# Edits to a minibinder against a HEPN domain protein

The target was a HEPN domain protein from the Terrabacteria group.

Target sequence: MGEQYRGFLYAAYKDKLTVEALLPDAETHSESIAFHSQQMAEKVMKEVFVQNAVVPPKTHAVDDLLAAASEKGWVKASSEAVQAAHSLSMHAVVARYAECPDITRGEALQAVAHANVIADMVGASGYDVVRIESDIHLLRQEGDASKPDSDSDPKGSCGV

Starting binder sequence: PNEIFRFFVELLYESDDDDDDDFDDFQEYFEESGGELDLSDPEFLEYLEENFPDFLELLEEQFA

In silico complex, binder last:
């Protein structure tokens, strides 16, 4: 038993891998991509707290985590990073409390970009991070040989 | 940061307990200890036995 410590950064890495696996069909998986992008950013931020020997707050709000880390001087939050954190927190709240709101492929890709803004800011502050490889061409494996999925498929999530 | 601290935080997060007092209590203890946690320290063991007895067994399994 006694498995190794799993840390927030390891969990964020799994969110990164999930997003990367879904990105080739981002229209079909738009809600999952946005969710796991927010989760990756949240966990990257919580690792900052742990590396500073502080128990991270039990919150899903990336903007709250960023504000707290910035107040402590652990990271340098640019206006771009603040806007990314707000956007990610808004996505999680809206998806959670609205009756299955649709998000577009563009909004899902924006969530990926915002998650990477958070990771890049944390990395520039001197912490180990993960980031999502968002170039769909680079995510395809040569051995995959699969036919491209249709990007014109309607979203089959909760109610269009 | 101390590996015991990091594992303890993971245990706090895996707990299905909504009691945020555990988070504040552990943070206060950790700061008063000078940021060092040691499973051979009788004071730390007594703290764990009194406040987090289930975690003591898990910590000993992980770091013994």
């Amino acid at each position: 038993m006694g498995e190794q410590y799993r840390g927030f950064l390891y969990a964020a890495y799994k969110d990164k891998l999930t997003v990367e696996a879904l990105l080739p069909d981002a229209e079909t998986h738009s809600e999952s991509i946005a969710f796991h992008s927010q989760q990756m950013a949240e966990k990257v931020m919580k690792e900052v707290f742990v590396q500073n020997a502080v128990v991270p707050p039990k919150t899903h709000a990336v903007d709250d985590l960023l504000a707290a880390a910035s107040e402590k001087g652990w990271v340098k939050a640019s206006s771009e990073a603040v806007q990314a954190a707000h956007s990610l927190s808004m996505h999680a709240v809206v998806a959670r409390y609205a009756e299955c709101p649709d998000i577009t492929r563009g909004e899902a890709l924006q969530a990926v970009a915002h998650a990477n803004v958070i990771a890049d800011m944390v990395g520039a502050s001197g912490y180990d991070v993960v980031r999502i490889e968002s170039d769909i061409h680079l995510l395809r494996q040569e051995g995959d040989a699969s036919k491209p999925d249709s990007d014109s498929d309607p979203k089959g999530s909760c109610g269009v | 940061p101390n590996e015991i601290f990091r594992f303890f935080v993971e245990l706090l997060y895996e707990s299905d307990d909504d009691d945020d007092d555990d988070f504040d209590d552990f943070q206060e203890y950790f700061e008063e200890s000078g940021g060092e946690l040691d499973l051979s320290d009788p004071e730390f063991l007594e703290y764990l036995e009194e406040n987090f007895p289930d975690f003591l067994e898990l910590l000993e399994e992980q770091f013994a």

All structures here were modeled, and every effect on binding is a prediction drawn from them, not a measurement.

## P1I

The first candidate replaced the binder's N-terminal proline, which rested against target Q51, with isoleucine. The edit was computed to be unfavorable, and the starting design remained the incumbent. No reliable pose emerged to explain the loss, though proline's rigid ring may order the entry into helix 1 in a way that isoleucine cannot.

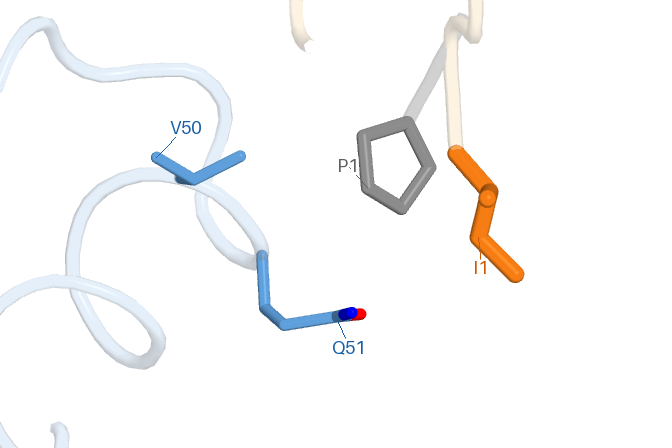
P1I near target V50 and Q51, with the old side chain in gray, the new one in orange and target residues in blue. These views use one predicted model apiece and draw its polar contacts as dashes; some don't hold up in repeat predictions, and the text doesn't count them.

## P1I + Y13W + D19G

Here P1I came with edits in binder helix 1 and the following loop. Y13 lay against target F8, K46, P56 and K58 and hydrogen-bonded to the backbone of P56 and P57, while D19 had no lasting target contact.

Predicted binding was reduced, and the candidate was dropped. Its placement on the target was uncertain. P1I had already cost something alone, so the result said little about the other two edits.

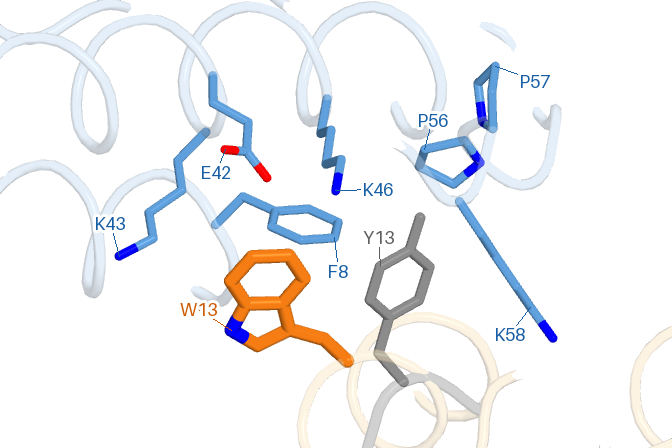
Y13W among target F8, K46, P56, P57 and K58.

## D18Y + D20Q

Both edits fell in the binder's aspartate-rich stretch. D18, in the loop, made no consistent contact, and D20, in helix 2, only grazed target K58.

The pair was expected to enhance affinity greatly, and this candidate became the incumbent. The backbone of Y18 now hydrogen-bonded to target K58, and Q20 bonded to that lysine's backbone. Glutamine reaches farther than aspartate and can donate a hydrogen bond, which probably suited the exposed backbone of this target loop. Thinning the crowded negative charges may also have let the binder's loop settle. Neither edit was tested alone.

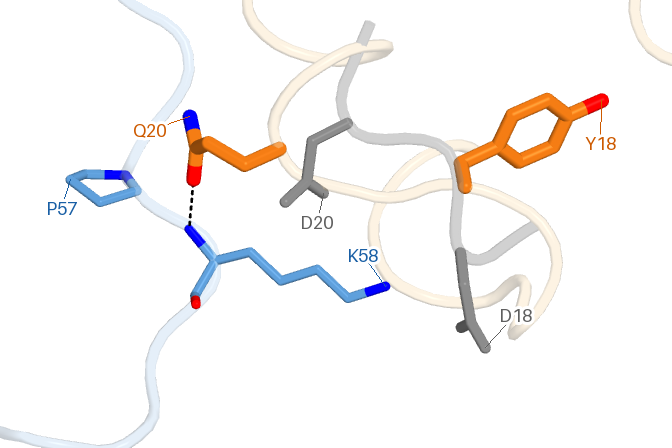
D20Q and D18Y beside target P57 and K58.

## E14P + Q27W

Binder E14, in helix 1, had no regular partner on the target. Q27, in helix 2, hydrogen-bonded to the backbone of target A53 and V55 and leaned on V54 and V55.

Predicted binding fell sharply, so the incumbent stood. The candidate could not be placed with confidence. Proline may have distorted the helix right beside binder Y13, and tryptophan cannot reproduce the paired donor and acceptor of a glutamine amide. Either could account for the loss.

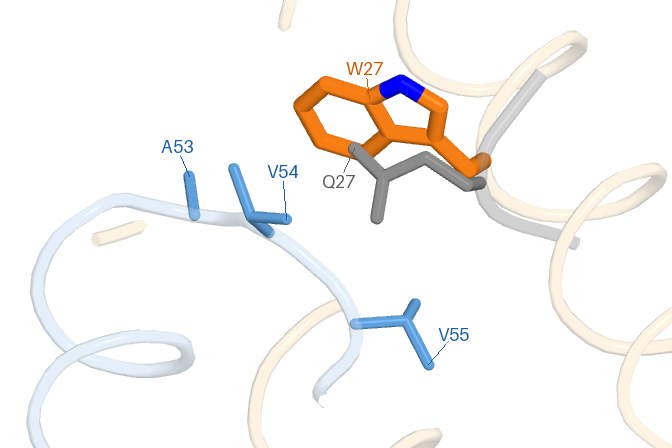
Q27W next to target A53, V54 and V55.

## Q27M

This candidate changed only binder Q27, exchanging the amide that bonded to the backbone of target A53 and V55 for a nonpolar side chain of similar length.

The edit was expected to reduce affinity and was not kept. M27 still packed against target V54 and V55, and binder L12 picked up a contact with V55, but the hydrogen bonds were gone. Extra nonpolar contact apparently could not make up for leaving the target's backbone groups without a partner.

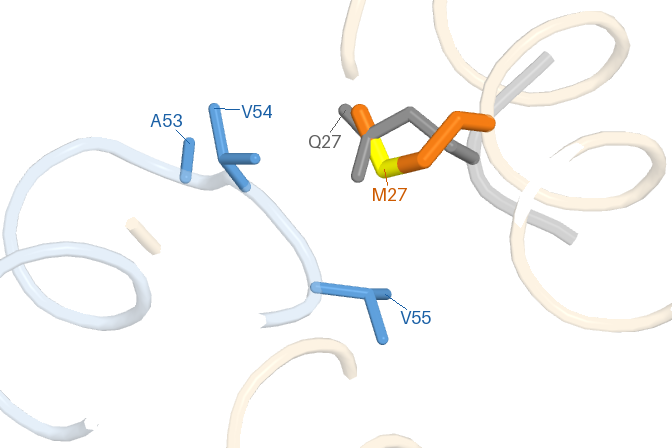
Q27M alongside target A53, V54 and V55.

## V9G + E14D + F23D

In the incumbent, binder V9 sat against target F8, V55 and P56, and binder F23 covered target V55 and K58. E14 had no lasting contact.

Together the edits were computed to be strongly unfavorable, and they were discarded. The model gave no dependable pose. A plausible reading is that the nonpolar cover over target V55 was lost from both helices, with glycine leaving a gap and aspartate bringing charge to a greasy surface. Glycine also tends to weaken a helix.

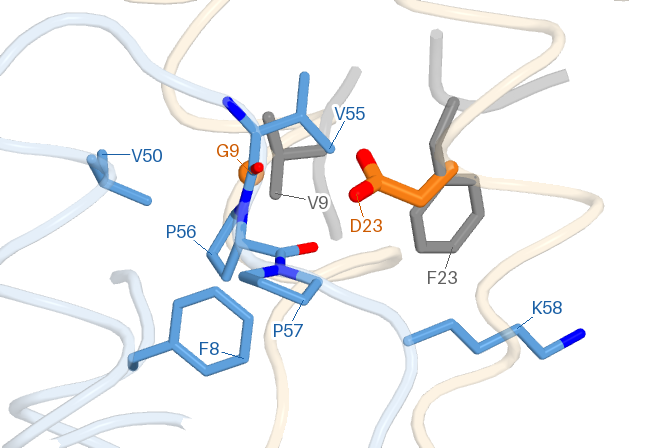
F23D and V9G, with the variant laid onto the earlier design's pose, near target F8, V55, P56 and K58.

## P1E

The binder's first residue, which had no steady target contact in this incumbent, became glutamate. Predicted binding was reduced, and the proline stayed. E1 merely brushed target Q51, so the contacts did not explain the result. With isoleucine also disfavored, the proline's shape may have mattered more than the polarity of its replacement.

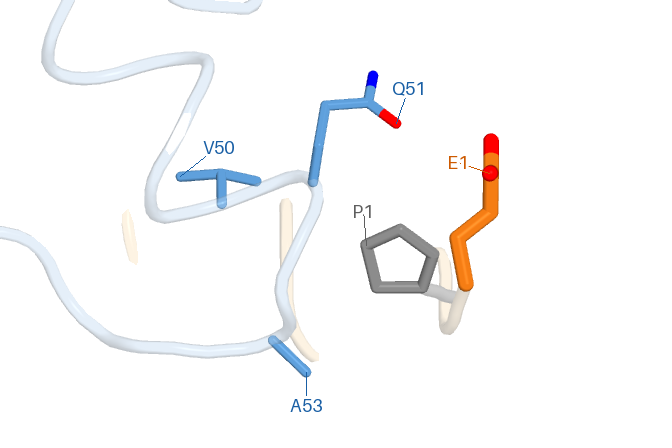
P1E near target V50, Q51 and A53.

## F7D

Binder F7, in helix 1, packed against target Y5 and was replaced by aspartate. A large reduction in affinity was expected from this single edit, and the incumbent was retained.

D7 made no sustained contact with the target. Losing the ring that met Y5 was one likely cause. Aspartate is also a poor helix former, so some of the damage may have been to the binder's own fold.

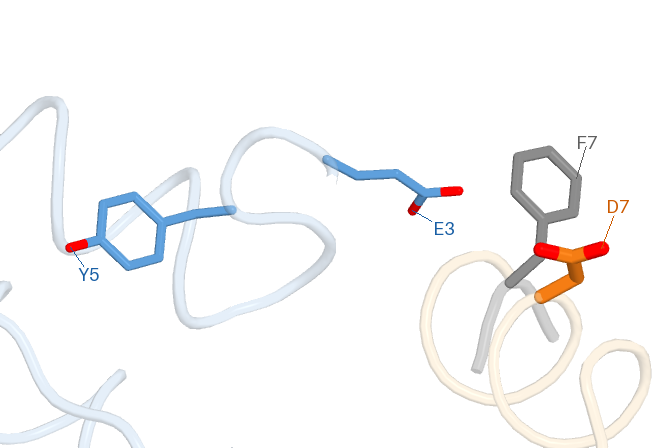
F7D with target E3 and Y5.

## R6E + E10D + Y13W

All three edits lay in binder helix 1. R6 formed a salt bridge with target E47 and packed on V50, and E10 lightly touched target Y5 and G7. Y13 lay against target F8, K46 and P56 while bonding to the backbone of P56 and P57.

The combination was computed to be unfavorable and was set aside. E6 kept the V50 contact but lost the salt bridge, and D10 grazed target R6. W13 spread across target F8, K46 and P56 through T59, yet made neither of the tyrosine's hydrogen bonds. Broader packing probably failed to repay the lost polar interactions, although their separate costs could not be read from this candidate.

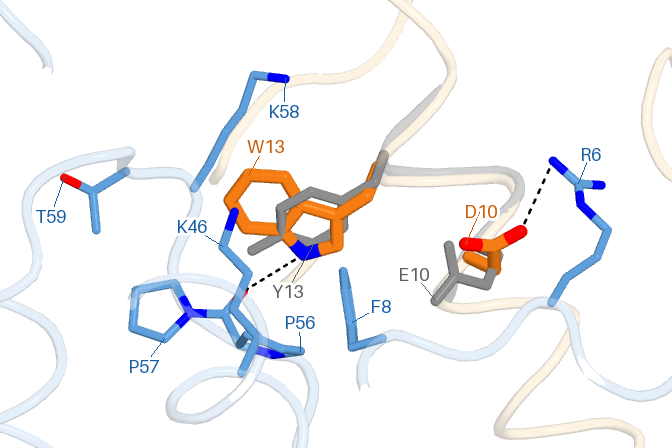
Y13W and E10D with target R6, F8, K46 and P56 through T59.

## D19G

Binder D19, in the loop between Y18 and Q20, made only glancing contact with target K58. This time it became glycine with no accompanying edits.

Predicted binding improved, and the candidate took over as incumbent. G19 touched K58 just as lightly, so no new contact accounted for the gain. Glycine may have eased the turn that presents its neighbors to the target, or relieved repulsion among the remaining aspartates. Its earlier appearance with P1I and Y13W had given no sign of this benefit.

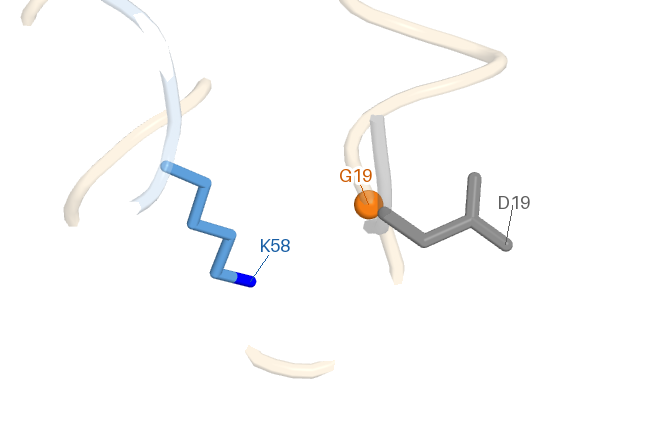
D19G beside target K58.

## F23M + F26A + Q62N

Binder F23 and F26, both in helix 2, packed on target V55, with F23 also reaching K58. Q62, in helix 4, grazed target R6.

This set was expected to reduce affinity severely and was not adopted. No trustworthy pose was obtained. Trading two rings for a flexible chain and a methyl group probably hollowed out the surface around target V55, and may have loosened the binder's core.

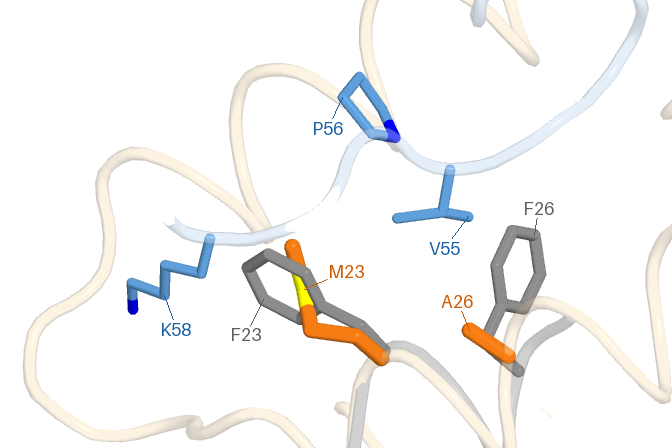
F23M and F26A near target V55, P56 and K58.

## E3D + F5Q + F23M

Binder E3 formed a salt bridge with target R6. Binder F5 lay across target V50, A53, V54 and V55, and F23 rested on V55 and K58.

Predicted binding was greatly reduced, leaving the incumbent in place. The shorter D3 lost the salt bridge, and M23 retained only V55. Q5 hydrogen-bonded to the backbone of target V50 and Q51, but its packing shrank to A53.

The changes spread further. Binder V9 shifted from target F8 toward V50 and A53, binder Y13 lost its hydrogen bonds, and binder E10 approached the like-charged target E47. Helix 1 seems to have slipped once the aromatic packing was removed, and the new hydrogen bonds did not compensate.

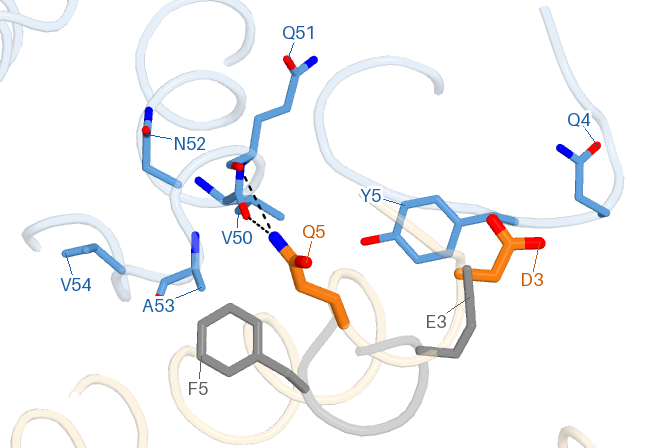
F5Q and E3D with target Q4, Y5 and V50 through V54.

## E10Q + Q20W + F23Q

Before these edits, binder E10 skimmed target R6 and G7, Q20 bonded to the backbone of target K58, and F23 packed on V55 and K58.

The candidate was computed to be highly unfavorable and went no further. Its pose was unresolved. It put a bulky ring where an amide had met backbone, and an amide where a ring had met nonpolar surface, so both positions were probably mismatched.

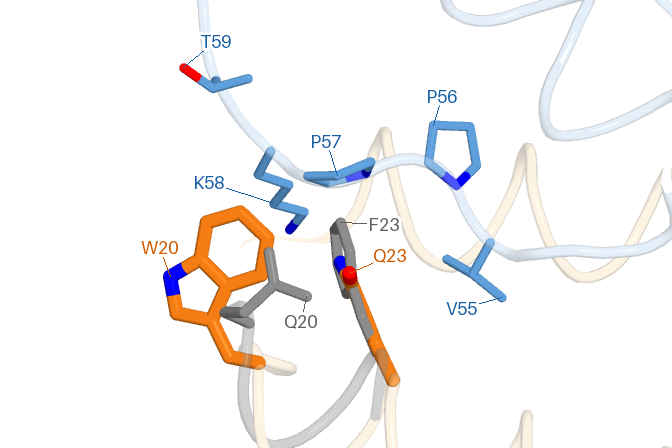
F23Q and Q20W along target V55 through T59.

## E3I + F5M + Y13R

These edits replaced binder E3, the partner of target R6, and F5, which covered target V50 and A53 through V55. They also replaced Y13, which both packed against and hydrogen-bonded to the target around P56.

Affinity was expected to drop steeply, and the incumbent held. Without a credible pose, the cause could only be inferred. Helix 1 lost a salt bridge and two rings at once, and arginine would have brought positive charge close to target K46 and K58.

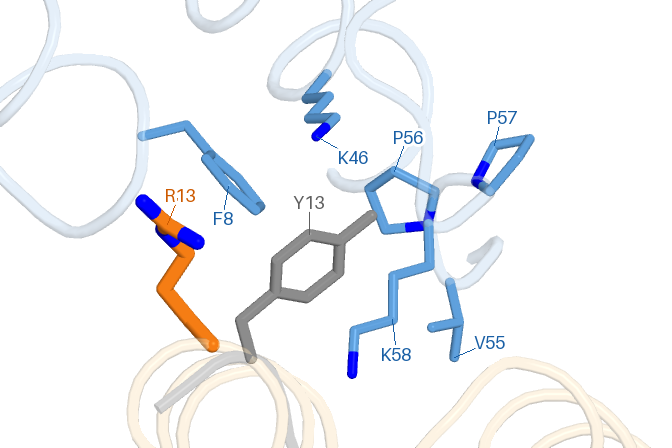
Y13R, with the variant laid onto the earlier design's pose, among target F8, K46 and V55 through K58.

## P1F + E3R + Q27G

In this incumbent, binder P1 touched target Q51, and binder E3 paired with target R6. Binder Q27 bonded to the backbone of target A53 and V55 and packed on V54.

Predicted binding was much reduced, and the edits were rejected. No convincing placement was found. Positions 1 and 27 had each been sensitive to single edits, and the charge reversal at position 3 may have added repulsion from target R6.

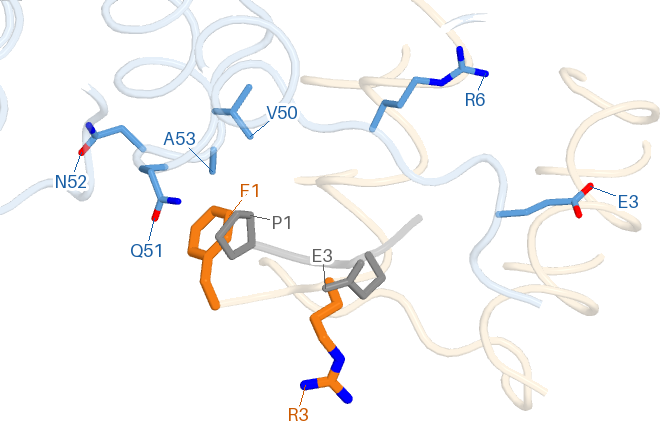
P1F and E3R with target E3, R6 and V50 through A53.

## E10D + Y29F + E61D

Binder E10 sat at the edge of the interface, just touching target R6 and G7. Neither Y29, in helix 2, nor E61, in helix 4, had a persistent target contact.

These conservative edits were computed to be favorable, and the candidate became the incumbent. D10 brushed target Y5, R6 and G7, while F29 and D61 remained without steady contacts. Binder F7 regained its packing on target Y5. A small adjustment of helix 1 could explain the gain, but no single edit could be credited.

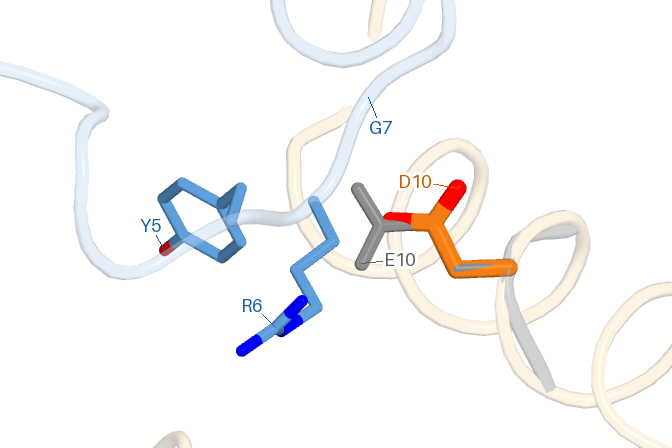
E10D beside target Y5, R6 and G7.

## The resulting design

The best design carried E10D + D18Y + D19G + D20Q + Y29F + E61D. Its predicted binding was greatly improved over the start, and its interface was modeled with confidence.

Final binder sequence: PNEIFRFFVDLLYESDDYGQDDFDDFQEFFEESGGELDLSDPEFLEYLEENFPDFLELLEDQFA

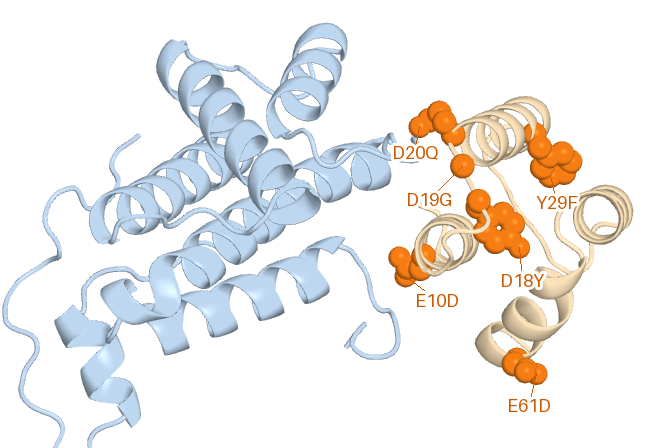
The whole final complex, with the target in pale blue, the binder in pale orange and side chains that differ from the start as orange spheres.

## What the target wants from a binder

The predictions favored nonpolar cover over target V50 and the loop from A53 to P56, supplied by binder F5, V9, F23, F26 and F30. They also favored a ring at binder position 7 against target Y5, which binder Q62 and F63 met as well.

The backbone of that target loop, through K58, called for well-placed polar groups: tyrosine at binder position 13, glutamine at 20 and 27, and the backbone of Y18. Glycine was preferred to aspartate at 19, and proline to its tested replacements at 1. Binder R6 complemented target E47, though it was never edited alone.

The predictions argued against giving up backbone hydrogen bonds for more packing, and against placing small or polar side chains on the nonpolar patch. Charge reversals at salt bridges and glycine or proline within the contacting helices also looked best avoided, although that evidence came only from combined edits.